# Mutating a nanobody against the flagellar protein FlgN

The starting design is a 126-residue nanobody (VHH) that lies against the helices of the flagellar protein FlgN from Bacillota, making most of its contacts through CDR3.

Target sequence: MSAAALTELTRLLEEQVQLYRTLNELAGRKEEALRLADVEAVEQINKLEQALVVKGGRLEKQRYEAQADLAVAWGVPVAELTLRAIAERADWATVARCRAAGAELGKLLAELEERNARCASIIAGALELVKRTLGGVAAGKNLVDRRV

Starting nanobody: EVQLVESGGGLVQPGGSLRLSCAASGRTGGIGMLAWFRQAPGQEREFVAGISVRYGSTLYADSVRGRFTNSRDNSKNTLYLQMNSLRAEDTAVYYCAAANFFLPLFFDDPDFYSYWGQGTLVTVSS

Backbone model:
């Protein structure tokens, strides 16, 4: 087993943690911009999010490849390469660091889903209000045609 | 938010079979992995079986390997656990769990799973 390979995997997980922290910050700023109906701010935040989602995909691929390389080195399928299995072979401090990064990543992913759901709810509410207003305006326009 | 609802628990004799179901609803498009955990009275929650959504990879606890089969119906967002050759030590509340991201390192770690069902009781007794 290579301690360097587990260290590199942990580094990639920590890099993912930083990425999702930034995405959570942006989602929070987007939620506030949506509540204020600041369309320009929302558009700017969407552009930043899009770039980070692309970087996220590249980083996930690198992390999975690092996991696959370690699994090959140990002669096991990648799905069986769990921290529990690794703990039998690696020092406690290295395993603890890797576990901490993974737990933080899981927390950040859950938080991001919640923030994105709130943003989606605000958008849905705004669209419903627009539909009601446009429906009322269309009905009022038809009534105005009778003034003459 | 994801809601998970287990069903299929009950009383069964040693050597018998049960099939558990876990229906996922809500914002399920982000789920990366699904798992079954179980908890017997006075014990900690124990990993039983897991499946990745994206990669189709499976993992089984050694205690259930060869007896339990984890599967997923992609069209219904439903996770199944087929339990054969049941033993008294399989008696527990079985929980379905989901995480937004597939990380094989954490496949059997309950702390990585963000969404949990309420559980379904399986009792193996003569």
């Amino acid at each position: 087993m290579s301690a360097a390979a587990l260290t590199e995997l942990t580094r990639l997980l920590e890099e993912q943690v930083q990425l999702y922290r930034t995405l959570n910050e942006l989602a929070g700023r987007k939620e506030e911009a949506l509540r204020l109906a600041d369309v320009e701010a929302v558009e700017q935040i969407n552009k930043l999010e899009q770039a980070l989602v692309v970087k996220g995909g590249r980083l996930e691929k690198q992390r999975y490849e690092a996991q696959a390389d370690l699994a090959v080195a140990w002669g096991v399928p990648v799905a069986e390469l769990t921290l529990r299995a690794i703990a039998e072979r690696a020092d406690w401090a290295t395993v603890a660091r890797c576990r901490a990064a993974g737990a933080e990543l899981g927390k950040l992913l859950a938080e991001l889903e919640e923030r994105n759901a709130r943003c989606a709810s605000i958008i849905a509410g705004a669209l419903e209000l627009v539909k009601r207003t446009l429906g009322g305006v269309a009905a009022g326009k038809n009534l105005v045609d009778r003034r003459v | 938010e994801v809601q998970l609802v287990e069903s299929g628990g009950g009383l069964v004799q040693p050597g018998g079979s049960l099939r558990l179901s876990c229906a996922a609803s809500g914002r399920t498009g982000g789920i990366g992995m699904l798992a079954w955990f179980r908890q017997a009275p006075g014990q900690e929650r124990e990993f039983v079986a897991g499946i990745s959504v994206r990669y189709g990879s499976t993992l089984y606890a050694d205690s259930v390997r060869g007896r339990f089969t984890n599967s997923r119906d992609n069209s219904k967002n439903t996770l199944y656990l087929q339990m054969n050759s049941l033993r008294a030590e399989d008696t527990a509340v079985y929980y379905c769990a989901a995480a937004n991201f597939f990380l094989p390192l954490f496949f059997d770690d309950p702390d990585f799973y963000s969404y949990w069902g309420q559980g379904t009781l399986v009792t193996v007794s003569s």

Numbering runs sequentially along each chain, with no antibody scheme. The nanobody's hydrophobic stretch from Phe101 to Phe107 covers helical residues such as target Leu9, Leu13 and Arg63, and reaches the loop at target Leu81 and Thr82. The CDR3 aspartates that follow pair with target Arg84 and Arg99, while CDR1 and CDR2 add contacts of their own.

Every structure and effect here comes from a structure prediction model, and no binding was measured. Each round mutates the parent sequence, meaning the best design so far.

## Round 1: L103H/D109Q

With L103H/D109Q in CDR3, the modelled interface deteriorates. His103 keeps leucine's contacts with target Leu13 and Arg63 and adds a hydrogen bond to the latter. Gln109 gives up the salt bridge to target Arg99 and rests on target Leu83. Either the lost charge pair or the more polar side chain at 103 could be the cost.

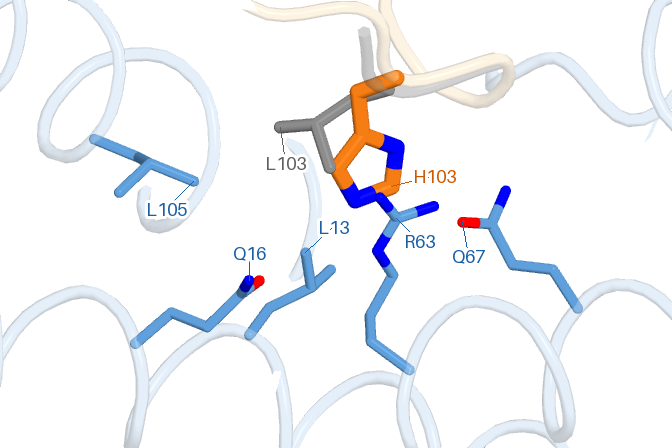
L103H near target Leu13, Arg63 and Gln67, with the old side chain gray, the new one orange and target residues blue. In every panel, a dashed line is a polar contact in that particular model; the discussion ignores those that don't recur across predictions.

## Round 2: Y115E

Y115E, at the end of CDR3, leaves the modelled interaction essentially unchanged. Tyrosine only grazes target Glu113, and glutamate finds no lasting partner, so this position probably contributes little. The parent sequence stays.

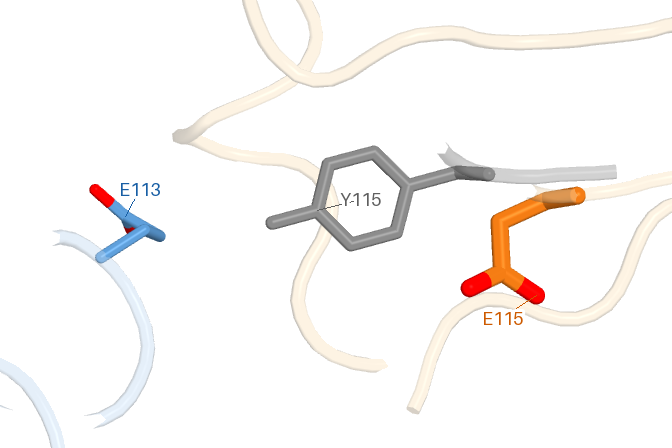
Y115E beside target Glu113.

## Round 3: L103I/L105R

The CDR3 pair L103I/L105R underperforms badly in silico. The nanobody can no longer be placed reliably, so there are no new contacts to read. Its Leu105 normally sits against target Leu9 and Leu83, where a long, charged arginine would plausibly fit poorly, but this round cannot separate the mutations.

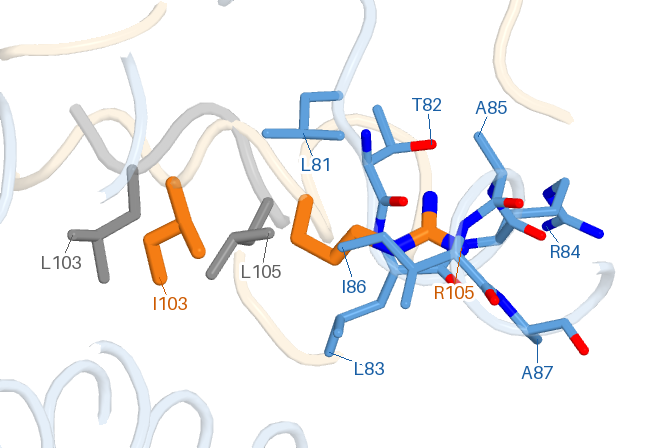
L103I/L105R laid onto the earlier design's pose, near target Leu81, Leu83 and Ile86.

## Round 4: L59Y/F112D

L59Y/F112D is expected to be a much weaker binder. In the parent sequence, CDR2 Leu59 touches target Glu80 and CDR3 Phe112 covers target Gly106; the variant has no dependable binding geometry. A helical glycine leaves room for a ring to lie close, which aspartate is unlikely to mimic. The larger tyrosine at 59 may also contribute.

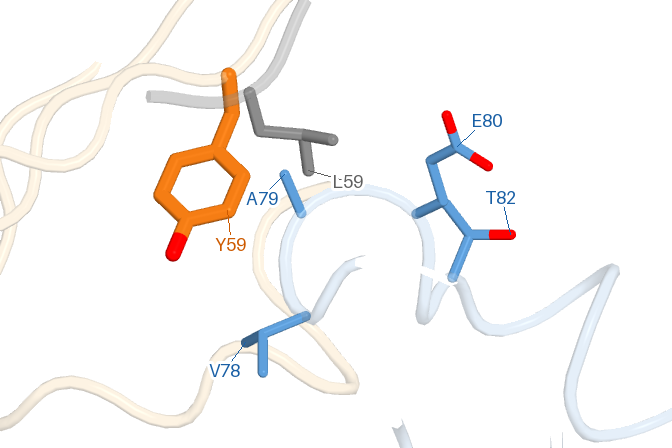
L59Y near target Ala79 and Glu80.

## Round 5: L105H

The modelled interaction gets weaker with L105H alone. This CDR3 position keeps its backbone hydrogen bond to target Leu83, but the side chain leaves target Leu9 and Leu83 for Ile86. A polar ring seems a poor match for this aliphatic patch.

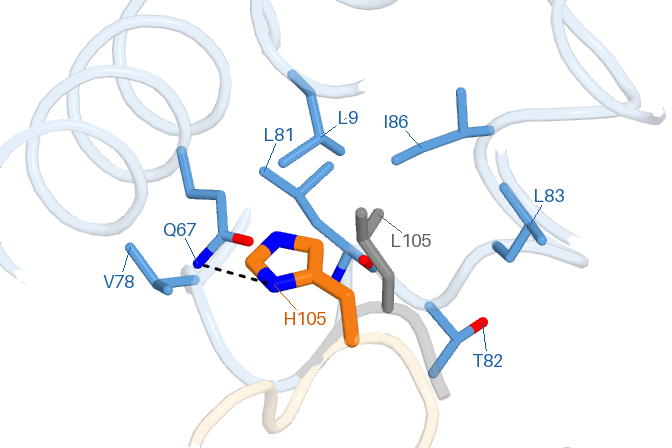
L105H among target Leu9, Leu83 and Ile86.

## Round 6: L103Q/L105N

L103Q/L105N performs on a par with the parent sequence in silico and is not kept. In CDR3, Gln103 exchanges leucine's packing for hydrogen bonds to target Arg63 and Gln67. Asn105 loses target Leu9 but retains both packing and the backbone bond with target Leu83. The new polar bonds may offset the lost hydrophobic contact.

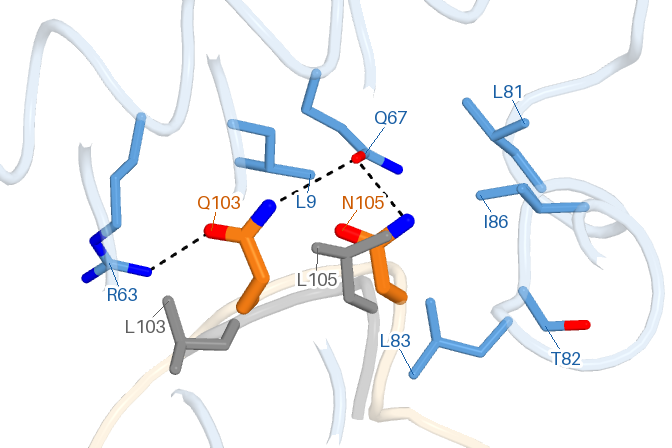
L103Q/L105N with target Arg63, Gln67 and Leu83.

## Round 7: G32S/Y55D

G32S/Y55D makes little difference to the modelled interface, so the parent sequence stands. CDR1 position 32 has no stable target contact before or after. In CDR2, Asp55 loses tyrosine's contact with target Tyr64, but the nanobody's Arg54 now leans on that ring, perhaps compensating.

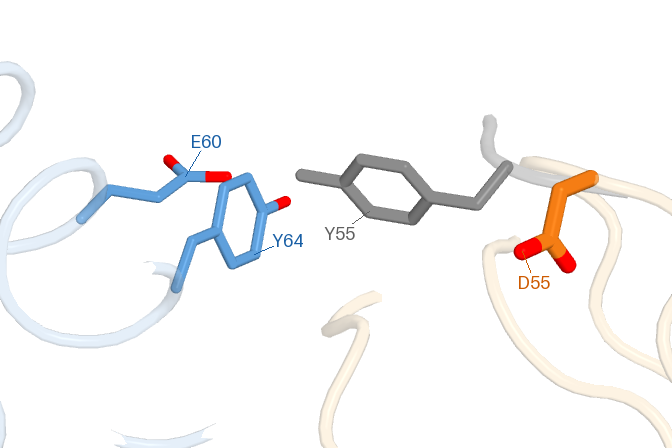
Y55D near target Glu60 and Tyr64.

## Round 8: N100H/F112Y

With N100H/F112Y in CDR3, the modelled interface improves, and this variant becomes the parent sequence. His100 settles on target Leu109, which asparagine only brushes. Tyr112 extends the ring's coverage from target Gly106 to Gly102, a helical turn away. The nanobody's Phe101 and Phe106 also pick up target Tyr20 and Cys98, respectively. Fuller packing along the helix is a likely explanation, though neither mutation can claim the credit alone.

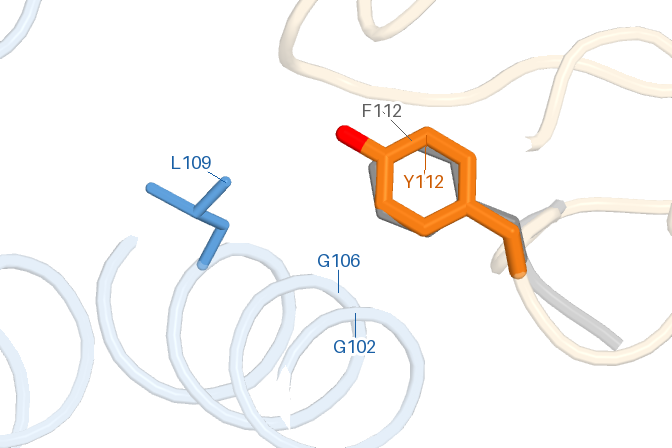
F112Y against target Gly102, Gly106 and Leu109.

## Round 9: F107R/D108N

F107R/D108N makes the modelled interaction much weaker. In CDR3, Arg107 replaces phenylalanine's packing on target Ala79 with hydrogen bonds to the backbone of target Ala79 and Leu81. Asn108 loses the salt bridge to target Arg84 and hardly reaches target Thr82. Farther away, the nanobody's Arg27 separates from target Glu113. The new bonds apparently cannot repay these combined losses.

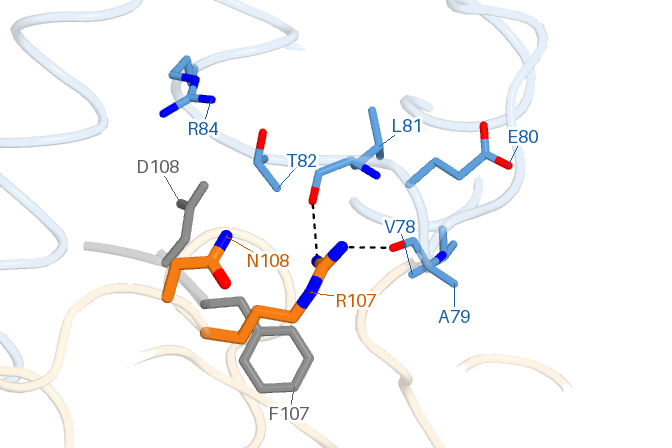
F107R/D108N near target Ala79, Leu81, Thr82 and Arg84.

## Round 10: L105I

L105I is expected to bind about as well as the parent sequence and is not carried forward. Isoleucine preserves this CDR3 position's contacts with target Leu9 and Leu83 and its backbone bonds to target Leu81 and Leu83, as befits a conservative swap. A backbone hydrogen bond from the nanobody's Phe102 to target Arg63 disappears at no evident net cost.

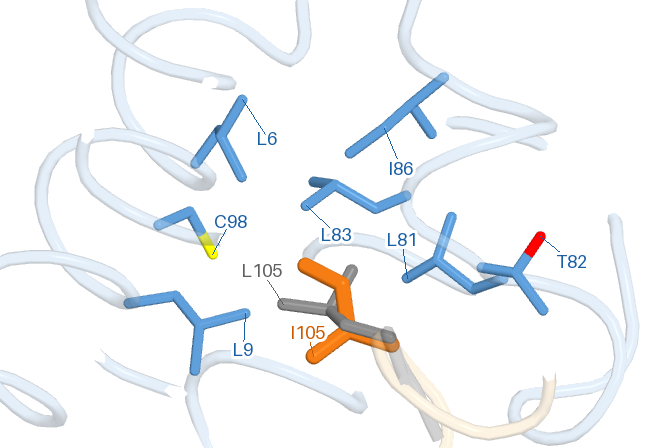
L105I among target Leu9, Leu81 and Leu83.

## Round 11: F106Y/Y112D

The modelled interface deteriorates sharply with F106Y/Y112D, and no trustworthy placement emerges. CDR3 Phe106 normally nestles among target Leu13, Leu83, Cys98 and Gly102, where an added hydroxyl could be hard to bury. Asp112 again removes the ring over the target glycines. Both variants carrying it fare badly, which is suggestive, but each has a second mutation.

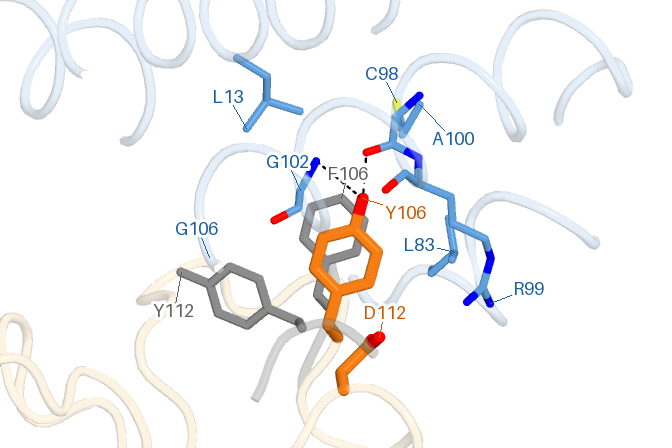
F106Y/Y112D with target Leu13, Leu83, Gly102 and Gly106.

## Round 12: L103R/Y112I

In silico, the CDR3 pair L103R/Y112I underperforms by a wide margin. The predicted complex is too uncertain to inspect. Judging from the parent sequence, Arg103 would bring a positive charge near target Arg63 and Leu13, while Ile112 would lack a flat face for target Gly102 and Gly106. Either could be responsible.

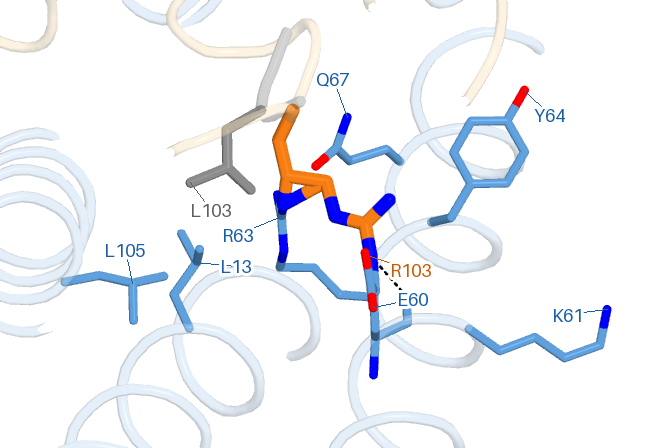
L103R near target Leu13, Arg63 and Gln67.

## Round 13: Y55D/P104N

The modelled interaction holds steady with Y55D/P104N, and neither mutation is kept. CDR2 Asp55 again lets go of target Tyr64. In CDR3, Asn104 trades proline's packing on target Gln67, Val78 and Ala79 for hydrogen bonds to Gln67 and the backbone of Val78 and Leu81. A small polar residue seems workable where the target offers such partners.

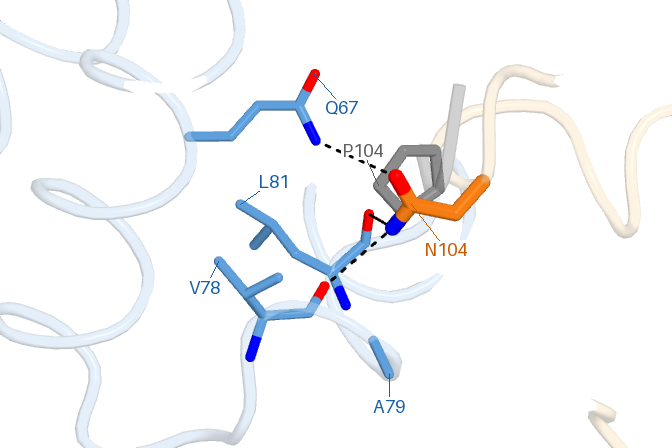
P104N with target Gln67, Val78 and Leu81.

## Round 14: H100N/L103F

H100N/L103F is expected to be a weaker binder. In CDR3, Asn100 still touches target Leu109, and Phe103 adds target Leu105 to the existing contacts. However, the nanobody's Tyr55, Phe101 and Phe102 lose interactions with target Tyr64, Tyr20 and Arg63, respectively. The larger ring may displace its neighbours, or reverting position 100 may undo part of the earlier gain.

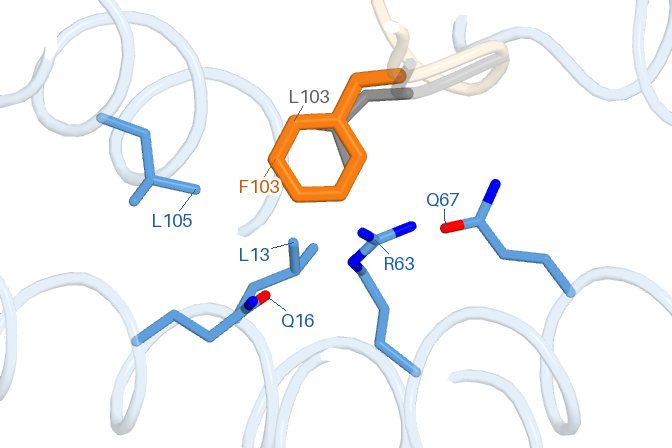
L103F among target Leu13, Arg63 and Leu105.

## Round 15: L103I

On its own, L103I outperforms in silico and joins the parent sequence. The contacts do not explain why: CDR3 Ile103 keeps target Arg63 but loses target Leu13, and the nanobody's Asp109 no longer pairs with target Arg99. The result does point to L105R as the likelier problem in round 3, although the background differs.

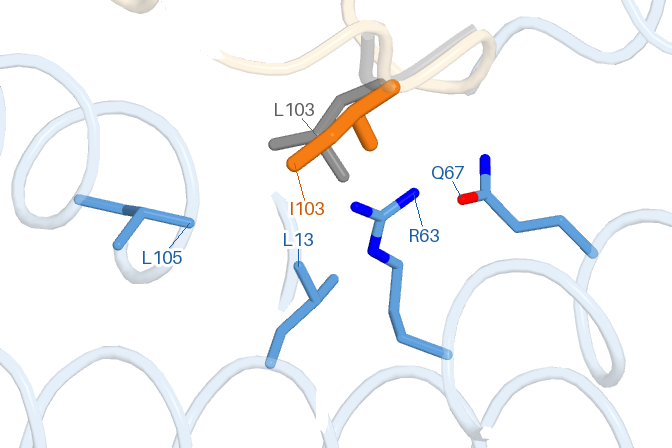
L103I near target Leu13 and Arg63.

## Round 16: R27K

R27K in CDR1 has no appreciable effect on the modelled interface, and arginine stays. Arg27 lies against target Glu113 and Ala117 and forms a salt bridge with the glutamate, which lysine merely skims. That peripheral charge pair therefore looks dispensable.

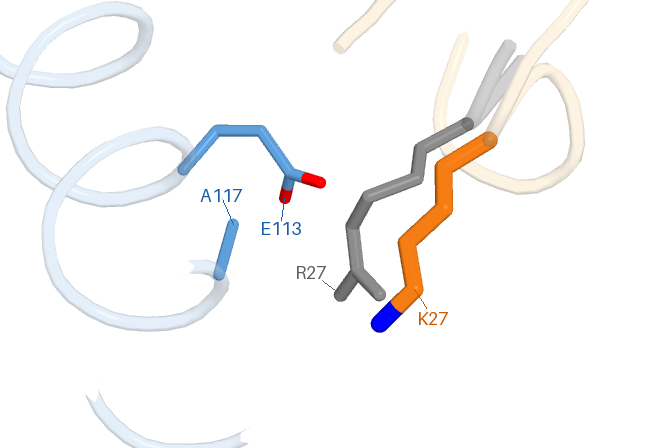
R27K beside target Glu113 and Ala117.

## Round 17: H100F/P104F

With H100F/P104F in CDR3, the modelled interaction gets weaker. Phe100 adds target Ala110 to histidine's contacts, while Phe104 shifts from target Gln67 and Val78 to the stretch from Ala79 to Thr82. Meanwhile, the nanobody's Leu59, Phe101 and Leu105 lose their packing against target Glu80, Tyr20 and Leu83, respectively. The extra bulk may gain local contact at the expense of the overall fit.

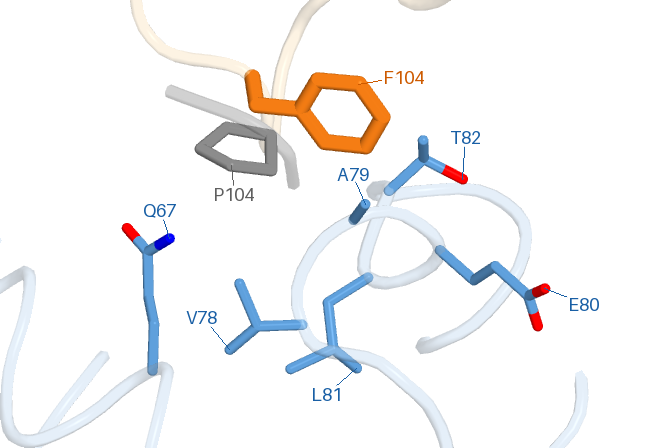
P104F near target Val78, Ala79, Leu81 and Thr82.

## Round 18: S57T/L105I

The modelled interface improves with S57T/L105I, and both mutations are kept. CDR2 Thr57, like serine, only grazes target Ala79. CDR3 Ile105 retains target Leu9 and Leu83 and adds Gln67, Ile86 and a backbone bond to Leu81, although the nanobody's Asp108 loses its salt bridge to target Arg84. Since L105I is neutral in round 10, the gain may depend on having Ile103 nearby, on Thr57, or on both.

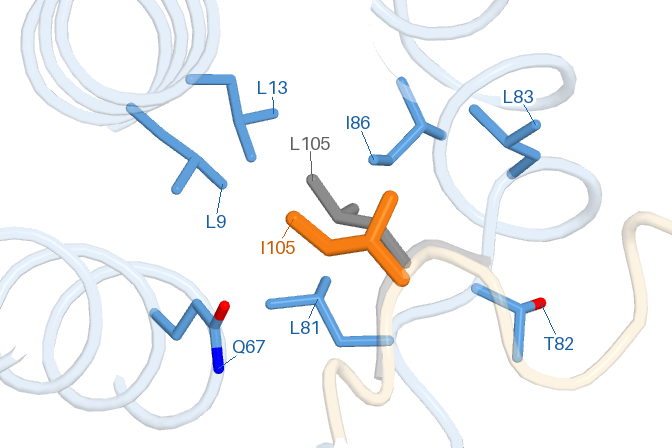
L105I among target Leu9, Gln67, Leu83 and Ile86.

## The final design and what FlgN wants

The best design carries S57T/N100H/L103I/L105I/F112Y. Its interface is predicted with confidence, and it is expected to be a much stronger binder than the starting nanobody.

Final sequence: EVQLVESGGGLVQPGGSLRLSCAASGRTGGIGMLAWFRQAPGQEREFVAGISVRYGTTLYADSVRGRFTNSRDNSKNTLYLQMNSLRAEDTAVYYCAAAHFFIPIFFDDPDYYSYWGQGTLVTVSS

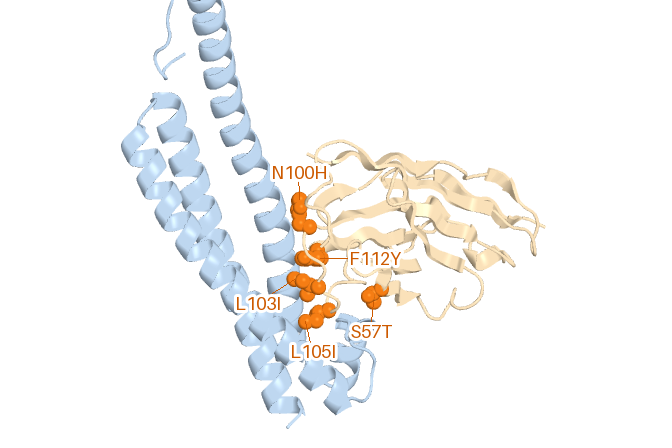
The whole final complex, with the target pale blue, the nanobody pale orange and side chains that differ from the start as orange spheres.

The predictions favor an interface carried by a closely fitting, largely hydrophobic CDR3. Isoleucine is the preferred residue tried at 103, against target Arg63, and an aliphatic side chain suits 105, between target Leu9, Leu83 and Ile86, with its backbone bonded to target Leu81 and Leu83. Phe101, never varied, rests on target Tyr20 and Leu109, and Phe106 on target Leu13, Leu83 and Gly102. Along the helix, the favored pairing is His100 on target Leu109 with Tyr112 over target Gly102 and Gly106.

Polar residues are not excluded: amides at 103 to 105 are tolerated in the combinations tried, as are the changes at nanobody positions 27, 32, 55 and 115. The predictions disfavor histidine at 105. With the caveat that they come from paired mutations, they also argue against arginine at 103 or 105, losing the ring at 112, tyrosine at 106, phenylalanine at 103 or 104, and replacing Phe107 and Asp108 together. Here, added contacts seem useful only when the rest of the loop stays well seated.